The target is the addiction module toxin RelE from Parvularculaceae: MIRHHTVVETEEFAADARHLKISEEEVTRIITEVSLNPDGGDVIANSGGLRKVRIAGRGGGKSGGYRILVLYLNQTCPTYLFAILSKGERANFSKAELAELRMLAAETKRYWKERKR

Our starting nanobody, numbered sequentially along its chain: EVQLVESGGGLVQPGGSLRLSCAASGVTFSDNVMGWFRQAPGKGREFVATHALTEYSDRTNYADSVKGRFTISRDNAGNSVYLQMNSLRAEDTAVYYCLFFRLGYTPSGSAGLYWGQGTQVTVSS

Predicted complex (target, then binder):
């Protein structure tokens, strides 16, 4: 049986998706891809589990794909979607955006670690 | 839904004090992080202080630039967070944003990360 990892959206991710006018179908596809490979992407050093995940775009009208800031902790904890950008708009997340999320990622990691006894 | 209302900003002279308040309404979980980030003109939003409150922890963190001058505190009964700012300097001038982050998630699979609209703090002689 294929196991889907629990993925949760933040309000910031949802707002990004609305700004980029990403359809509900496309958001569902993105969530599904992350849930099947939750520990993928490029690890961000000293972040407590933040990763940059590249997801290819679907369809012909818009080129490029997406980059998603994802927090992966382990196989038993939920994976969080913190932010998304479209490759056509920006190449990467800013240093300030990453710094904001590092503090929240550390607290999220601590929260779940304390609950796993 | 979670709403954040900030207050307490204003104009103050260097060396002065201000107290910021943020009231969160619509909260349903006890486990959360509340705190403050700030944004000066032309700069990115930067961390100021957080208070993480969970079943297992009661933790504060401060940016190095504000340690010893700023104190974060919390009224858990009202889900309000406060920032006492003493010995203010010109470099503290910024819009201060309240943050609420619900640790965990809802049955629908969503997590809460919410920002206030900001309150202006201006330190000038």
């Amino acid at each position: 049986m294929i196991r889907h990892h629990t993925v949760v959206e933040t309000e910031e991710f949802a707002a990004d998706a609305r700004h980029l006018k990403i359809s509900e179908e496309e958001v569902t596809r993105i969530i599904t891809e992350v849930s099947l490979n939750p520990d993928g992407g490029d690890v961000i050093a000293n972040s407590g589990g933040l990763r940059k995940v590249r997801i290819a775009g679907r369809g012909g009208g818009k080129s490029g794909g997406y980059r998603i800031l994802v927090l992966y902790l382990n196989q038993t904890c939920p994976t969080y979607l913190f932010a998304i950008l479209s490759k056509g708009e920006r190449a990467n997340f800013s240093k300030a955006e990453l710094a904001e999320l590092r503090m929240l990622a550390a607290e999220t990691k601590r929260y779940w670690k304390e609950r796993k006894r | 839904e979670v709403q954040l209302v900030e207050s307490g900003g204003g104009l103050v002279q260097p060396g002065g004090s201000l107290r910021l308040s943020c009231a969160a309404s619509g909260v349903t979980f006890s486990d959360n992080v509340m705190g403050w980030f700030r944004q000066a003109p032309g700069k990115g939003r930067e961390f100021v202080a957080t208070h993480a409150l969970t079943e297992y922890s009661d933790r504060t963190n401060y940016a190095d630039s504000v340690k010893g001058r700023f104190t974060i505190s919390r009224d858990n009964a009202g889900n309000s967070v406060y920032l006492q700012m003493n010995s203010l300097r010109a470099e503290d001038t910024a819009v201060y944003y309240c943050l609420f982050f619900r640790l965990g998630y809802t049955p629908s699979g969503s997590a809460g990360l919410y920002w206030g609209q900001g309150t202006q703090v201006t330190v000038s002689s």

Every structure and outcome here is a computed prediction, and nothing has been measured in the lab.

We begin with A52G, in the nanobody's CDR2, where Ala52 only grazes RelE's Glu107. Against the starting design, computed binding goes down. Glycine keeps no stable contact, and the binder's Asp31 loses its salt bridge to target Arg115, among other shifts. Perhaps the added flexibility unsettles the loop.

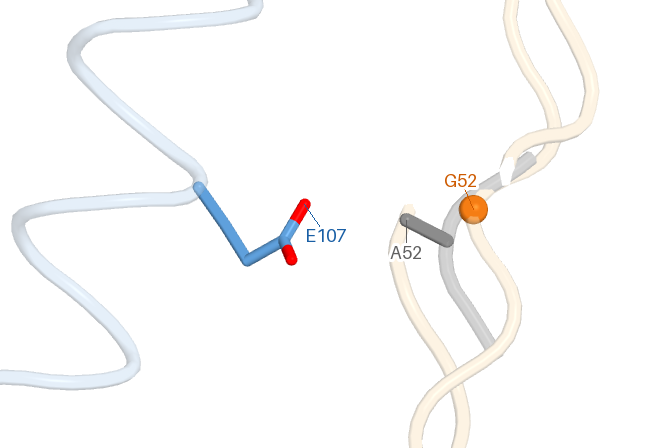
A52G near target Glu107, with the old side chain in gray, the new one in orange and target residues in blue. The close-ups each come from a single predicted structure, whose polar contacts are dashed; some don't hold up in repeat predictions, and the text doesn't count them.

Still on the starting design, we try S110R in CDR3. Ser110 just brushes target Val8 and Glu9. The modelled interface improves, and this becomes the incumbent, our best design so far. The arginine forms salt bridges with RelE's Glu9 and Glu11, which apparently outweigh repulsion from its nearby Arg18.

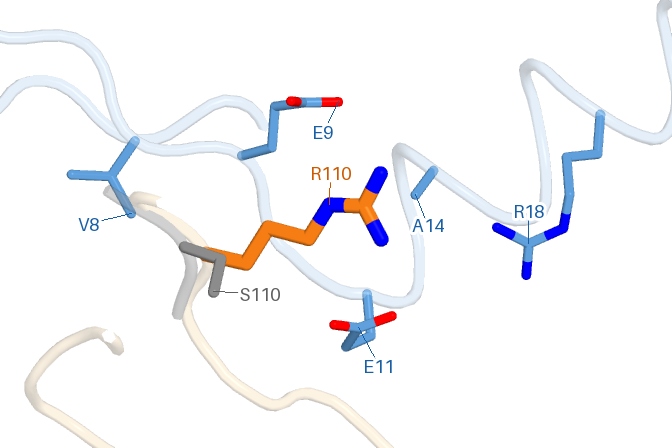
S110R with target Val8, Glu9, Glu11, Ala14 and Arg18.

Next comes G104S+R110W, both in CDR3. Gly104 sits at the fringe of target Tyr80 and Tyr111, while our Arg110 pairs with the glutamates. Computed binding drops. Serine adds little, and tryptophan rests on RelE's Glu11 and Ala14 without salt bridges. The missing charge is a likely cause, though the mutations are not tested separately.

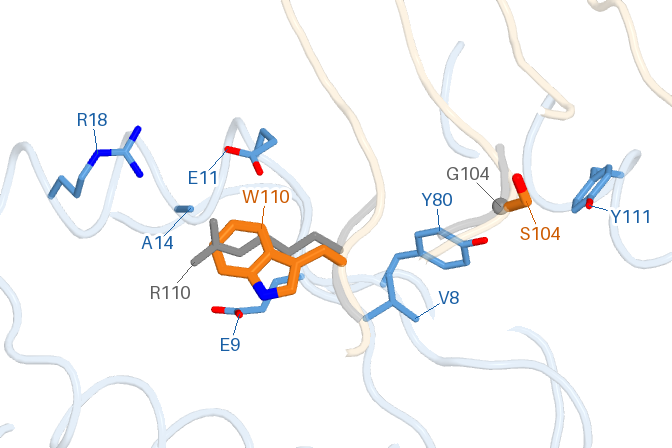
G104S+R110W with target residues including Glu9, Glu11, Ala14 and Tyr111.

Y114W replaces a CDR3 tyrosine that lies against target Glu11. The modelled interface deteriorates. Tryptophan lies against the same residue, so the contacts offer no explanation.

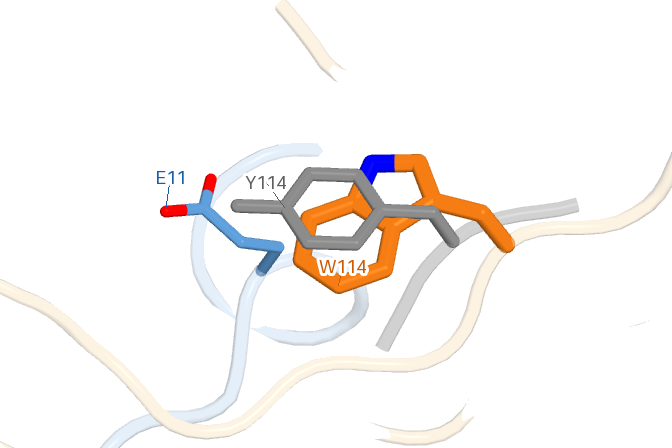
Y114W beside target Glu11.

With Y105L we change a CDR3 ring that meets RelE's Val8, Pro78 and Trp112. Down goes computed binding. Leucine reaches only Val8, and the binder's Gly109 loses its backbone hydrogen bond to target Glu9. Leucine may cover less of this patch while offering nothing in return.

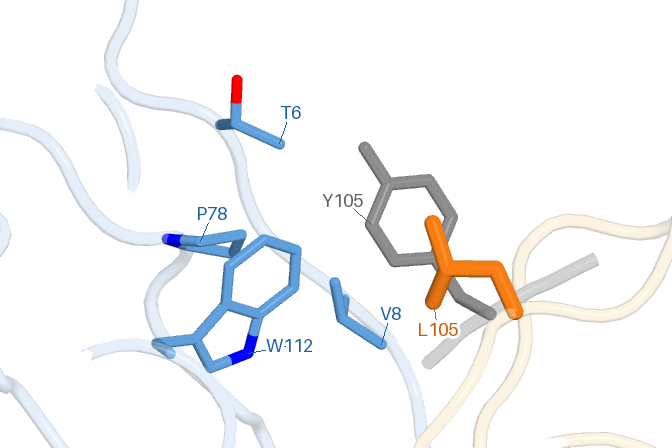
Y105L with target Thr6, Val8, Pro78 and Trp112.

Now A111R. This CDR3 alanine makes backbone hydrogen bonds with target Glu9 and Glu11 and nestles against Thr10 and Tyr80. The modelled interface deteriorates sharply. Arginine gains a salt bridge to Glu11, but gives up that backbone bond and the snug packing, and sits near RelE's Arg18. The position probably needs something small.

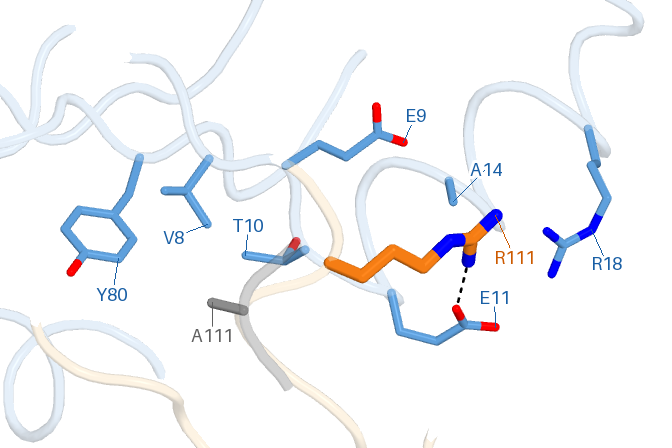
A111R with target residues including Glu9, Thr10, Glu11, Arg18 and Tyr80.

Over in CDR2, S57G removes a serine that hydrogen-bonds to target Glu114. Computed binding falls. Glycine has no lasting contact, and either the lost hydroxyl or a looser loop could be responsible.

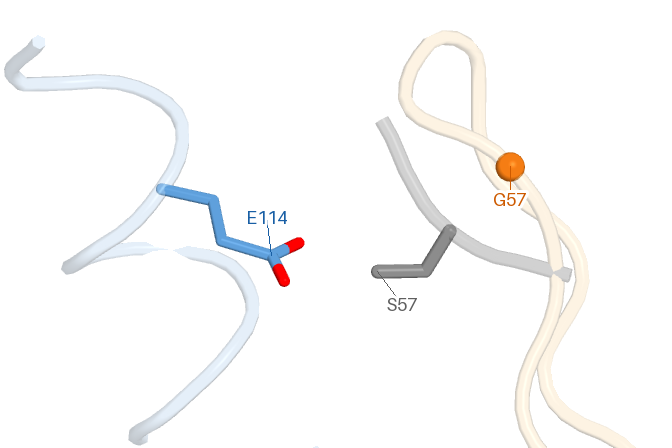
S57G near target Glu114.

The next round is R59Q+F101W. In CDR2, Arg59 forms a salt bridge with target Glu107 and leans on RelE's own Arg110, despite their like charges. In CDR3, Phe101 sits against target Tyr80, Phe82 and Leu104. Computed binding goes down steeply. The nanobody cannot be placed reliably, so there are no new contacts to read. Lost charge pairing, crowding or both might be at work.

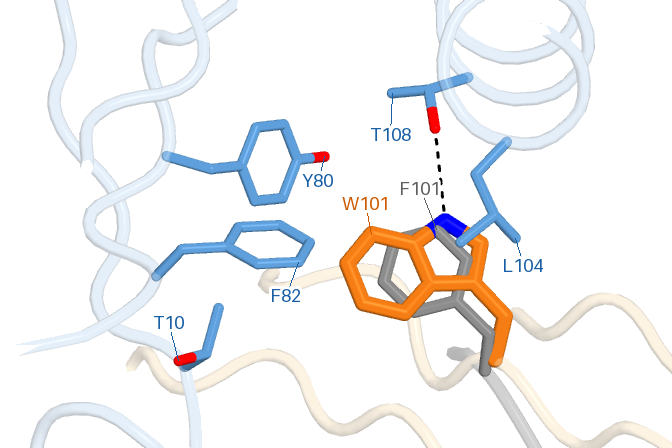
F101W with target Thr10, Tyr80, Phe82, Leu104 and Thr108.

Y105F takes just the hydroxyl off the tyrosine facing target Val8, Pro78 and Trp112. The modelled interface deteriorates by a wide margin. Phenylalanine keeps all those partners, although the binder's Ser57 and Gly109 lose their hydrogen bonds to RelE. The local contacts do not explain so large an effect.

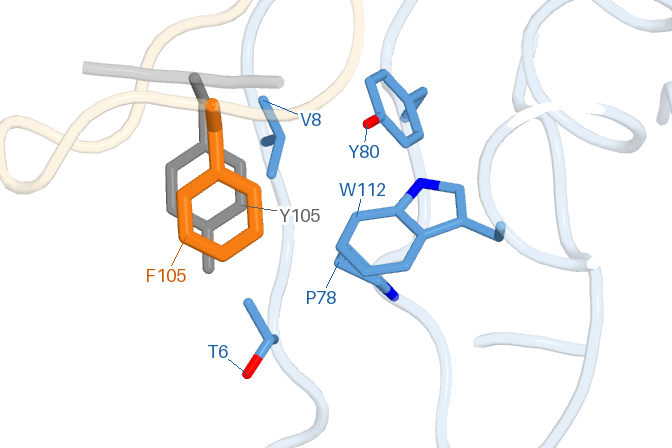
Y105F with target Thr6, Val8, Pro78, Tyr80 and Trp112.

Consider Y56W+G104A. Tyr56, in CDR2, rests on target Glu114 and Arg115, and Gly104 hardly reaches Tyr80 and Tyr111. Computed binding declines. Both new side chains pack against RelE's Tyr111, but our Tyr105 leaves Pro78 and Trp112, and our Gly109 loses its backbone bond. The extra bulk may displace CDR3, though we cannot say which mutation matters.

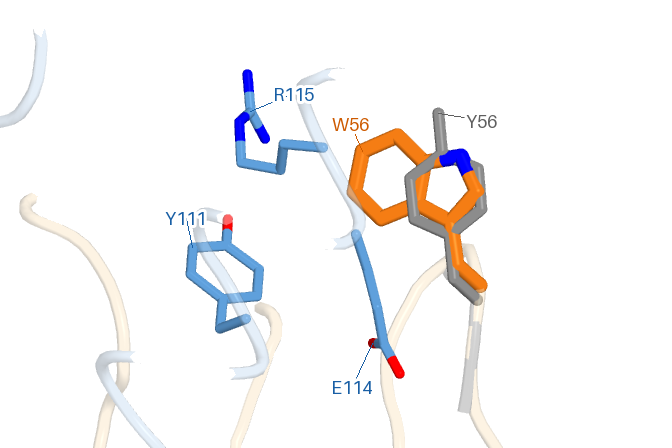
Y56W with target Tyr111, Glu114 and Arg115.

F101T swaps out the ring that contacts target Tyr80, Phe82 and Leu104. Here the modelled interface deteriorates. Threonine retains only Leu104, and the binder's Leu103, Gly109 and Ala111 lose backbone hydrogen bonds. A ring here plausibly helps seat the whole loop.

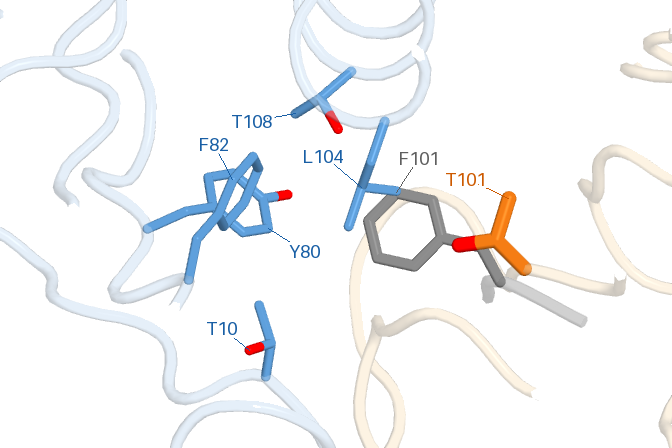
F101T with target Thr10, Tyr80, Phe82, Leu104 and Thr108.

Then we have F101Y+L113A, changing that same phenylalanine along with a CDR3 leucine that touches target Glu12 and Leu104. Computed binding goes up, and the pair joins S110R in the incumbent. Tyr101 hydrogen-bonds to RelE's Thr108 and the backbone of Leu104, while packing against Leu104 and Glu107. The backbone of Ala113 bonds to target Glu12. The hydroxyl may anchor the ring and the alanine may allow a closer approach, but we cannot divide the credit.

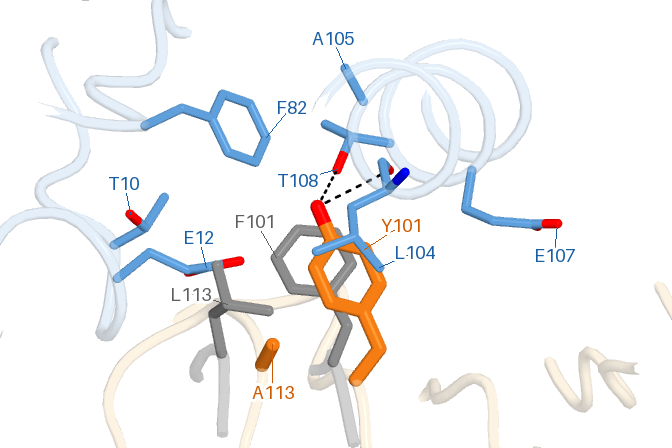
F101Y+L113A with target residues including Glu12, Phe82, Leu104, Glu107 and Thr108.

On this incumbent, Y56P replaces a tyrosine now resting on target Arg115. The modelled interface deteriorates. Proline finds no consistent partner, and the binder's Asp31 and Ser57 lose hydrogen bonds to RelE's Tyr111 and Glu114, respectively. Proline may be too short, or may bend CDR2 unfavorably.

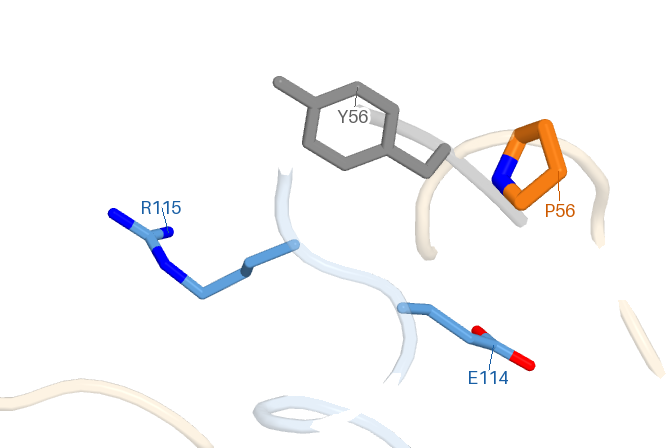
Y56P with target Glu114 and Arg115.

Y56K+L103M changes that tyrosine again, together with the CDR3 leucine lying on target Glu107 and Tyr111. Computed binding is essentially unchanged, so the incumbent stays. Lysine hydrogen-bonds to the backbone of RelE's Glu114. Methionine packs against Thr108 and Tyr111, and its backbone bonds to Tyr80. Our Asp31 loses its hydrogen bond, so gains and losses may cancel.

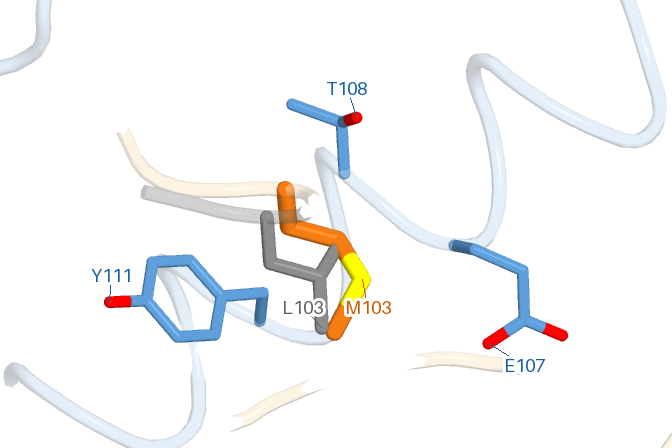
L103M with target Glu107, Thr108 and Tyr111.

We turn to Y101W+Y105F. Tyr101 is hydrogen-bonded to target Leu104 and Thr108, and Tyr105 touches Val8 and Pro78. Computed binding plunges. Tryptophan keeps the Thr108 bond but loses the one to Leu104, phenylalanine keeps the packing, and our Arg110 loses its salt bridge to target Glu9. Since Y105F was costly alone earlier, tryptophan need not be the cause.

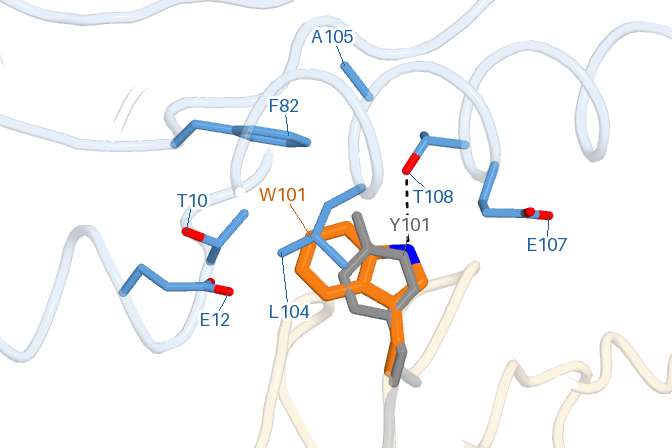
Y101W with target residues including Phe82, Leu104, Glu107 and Thr108.

In S57N+R110V, we replace the serine bonded to target Glu114 and the arginine paired with Glu9 and Glu11. The modelled interface deteriorates severely. Asparagine preserves the hydrogen bond, whereas valine scarcely reaches the glutamates. That suggests the lost salt bridges matter most, without proving it.

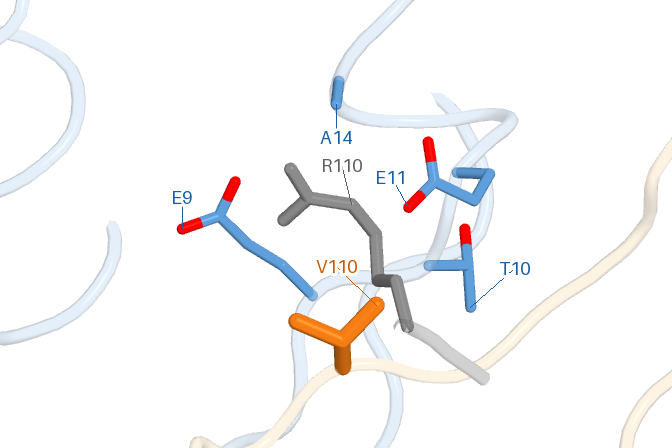
R110V with target Glu9, Thr10, Glu11 and Ala14.

Y101F+R110S restores the starting residues in place of the tyrosine bonded to target Leu104 and Thr108 and the arginine bridging to Glu9 and Glu11. Computed binding goes a long way down. Phenylalanine still packs against RelE's Phe82 and Leu104, but the hydrogen bonds and salt bridges vanish, as does our Ala113's bond to Glu12. These polar contacts probably matter collectively.

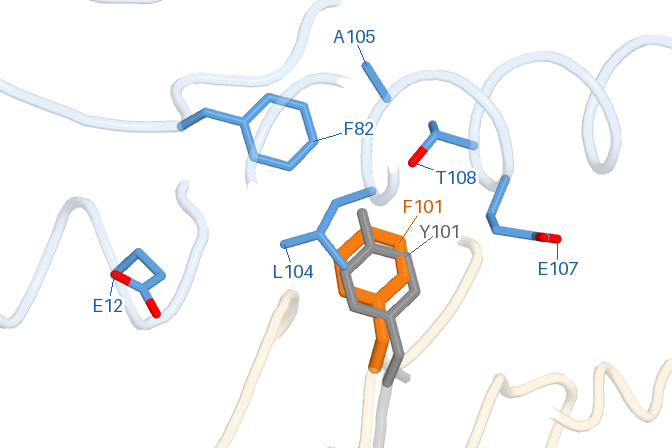
Y101F with target residues including Phe82, Leu104, Glu107 and Thr108.

Y105P returns to the tyrosine touching target Val8 and Pro78. The modelled interface improves, giving us a new incumbent. Proline touches only Val8. Our Leu103 regains a backbone hydrogen bond to RelE's Tyr80, while our Ser57 loses its bond to Glu114. Leucine also touched only Val8 and fared worse, albeit in an earlier design, so the benefit may come from proline stiffening the loop.

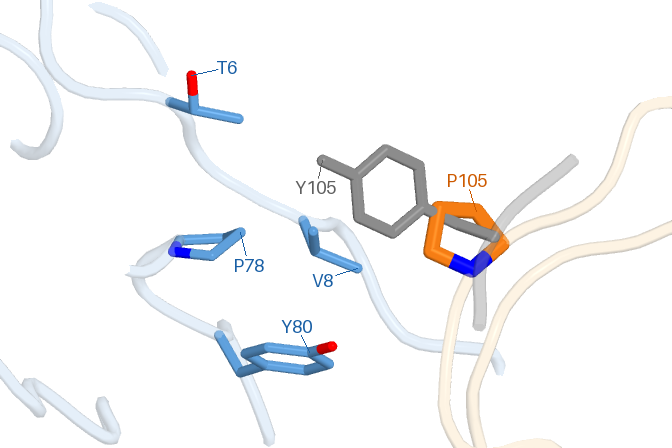
Y105P with target Thr6, Val8, Pro78 and Tyr80.

The best design overall carries F101Y+Y105P+S110R+L113A. Its modelled interface is confidently placed and greatly improved over the start: EVQLVESGGGLVQPGGSLRLSCAASGVTFSDNVMGWFRQAPGKGREFVATHALTEYSDRTNYADSVKGRFTISRDNAGNSVYLQMNSLRAEDTAVYYCLFYRLGPTPSGRAGAYWGQGTQVTVSS

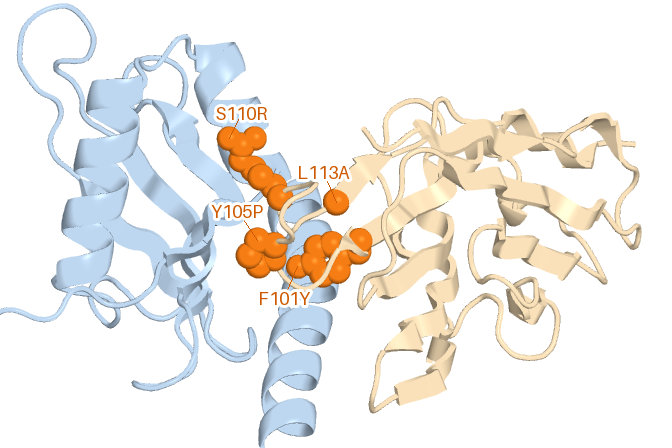
The whole final complex, with RelE in pale blue, the nanobody in pale orange and side chains that differ from the start as orange spheres.

So what does RelE want? The predictions favor a CDR3 with arginine at 110 to meet target Glu9 and Glu11, and a small residue at 111 whose backbone can bond alongside them. They favor tyrosine at 101, packing on target Phe82 and Leu104 and bonding to Thr108, together with alanine at 113 by target Glu12. Proline suits 105, next to target Val8, and tyrosine is preferred over tryptophan at 114.

Around that core, the modelled binder keeps Asp31 and Leu103 on target Tyr111, Tyr56 on Arg115, and Arg59 paired with Glu107. Its framework contributes Arg45, paired with target Glu100, and Phe47 against Met103, though neither is tested here.

The predictions argue against glycine at binder positions 52 and 57, proline at 56, threonine at 101, leucine or phenylalanine at 105, arginine at 111, and giving up the charge at 110. No design with an added tryptophan is favored, although most of those carry another mutation too.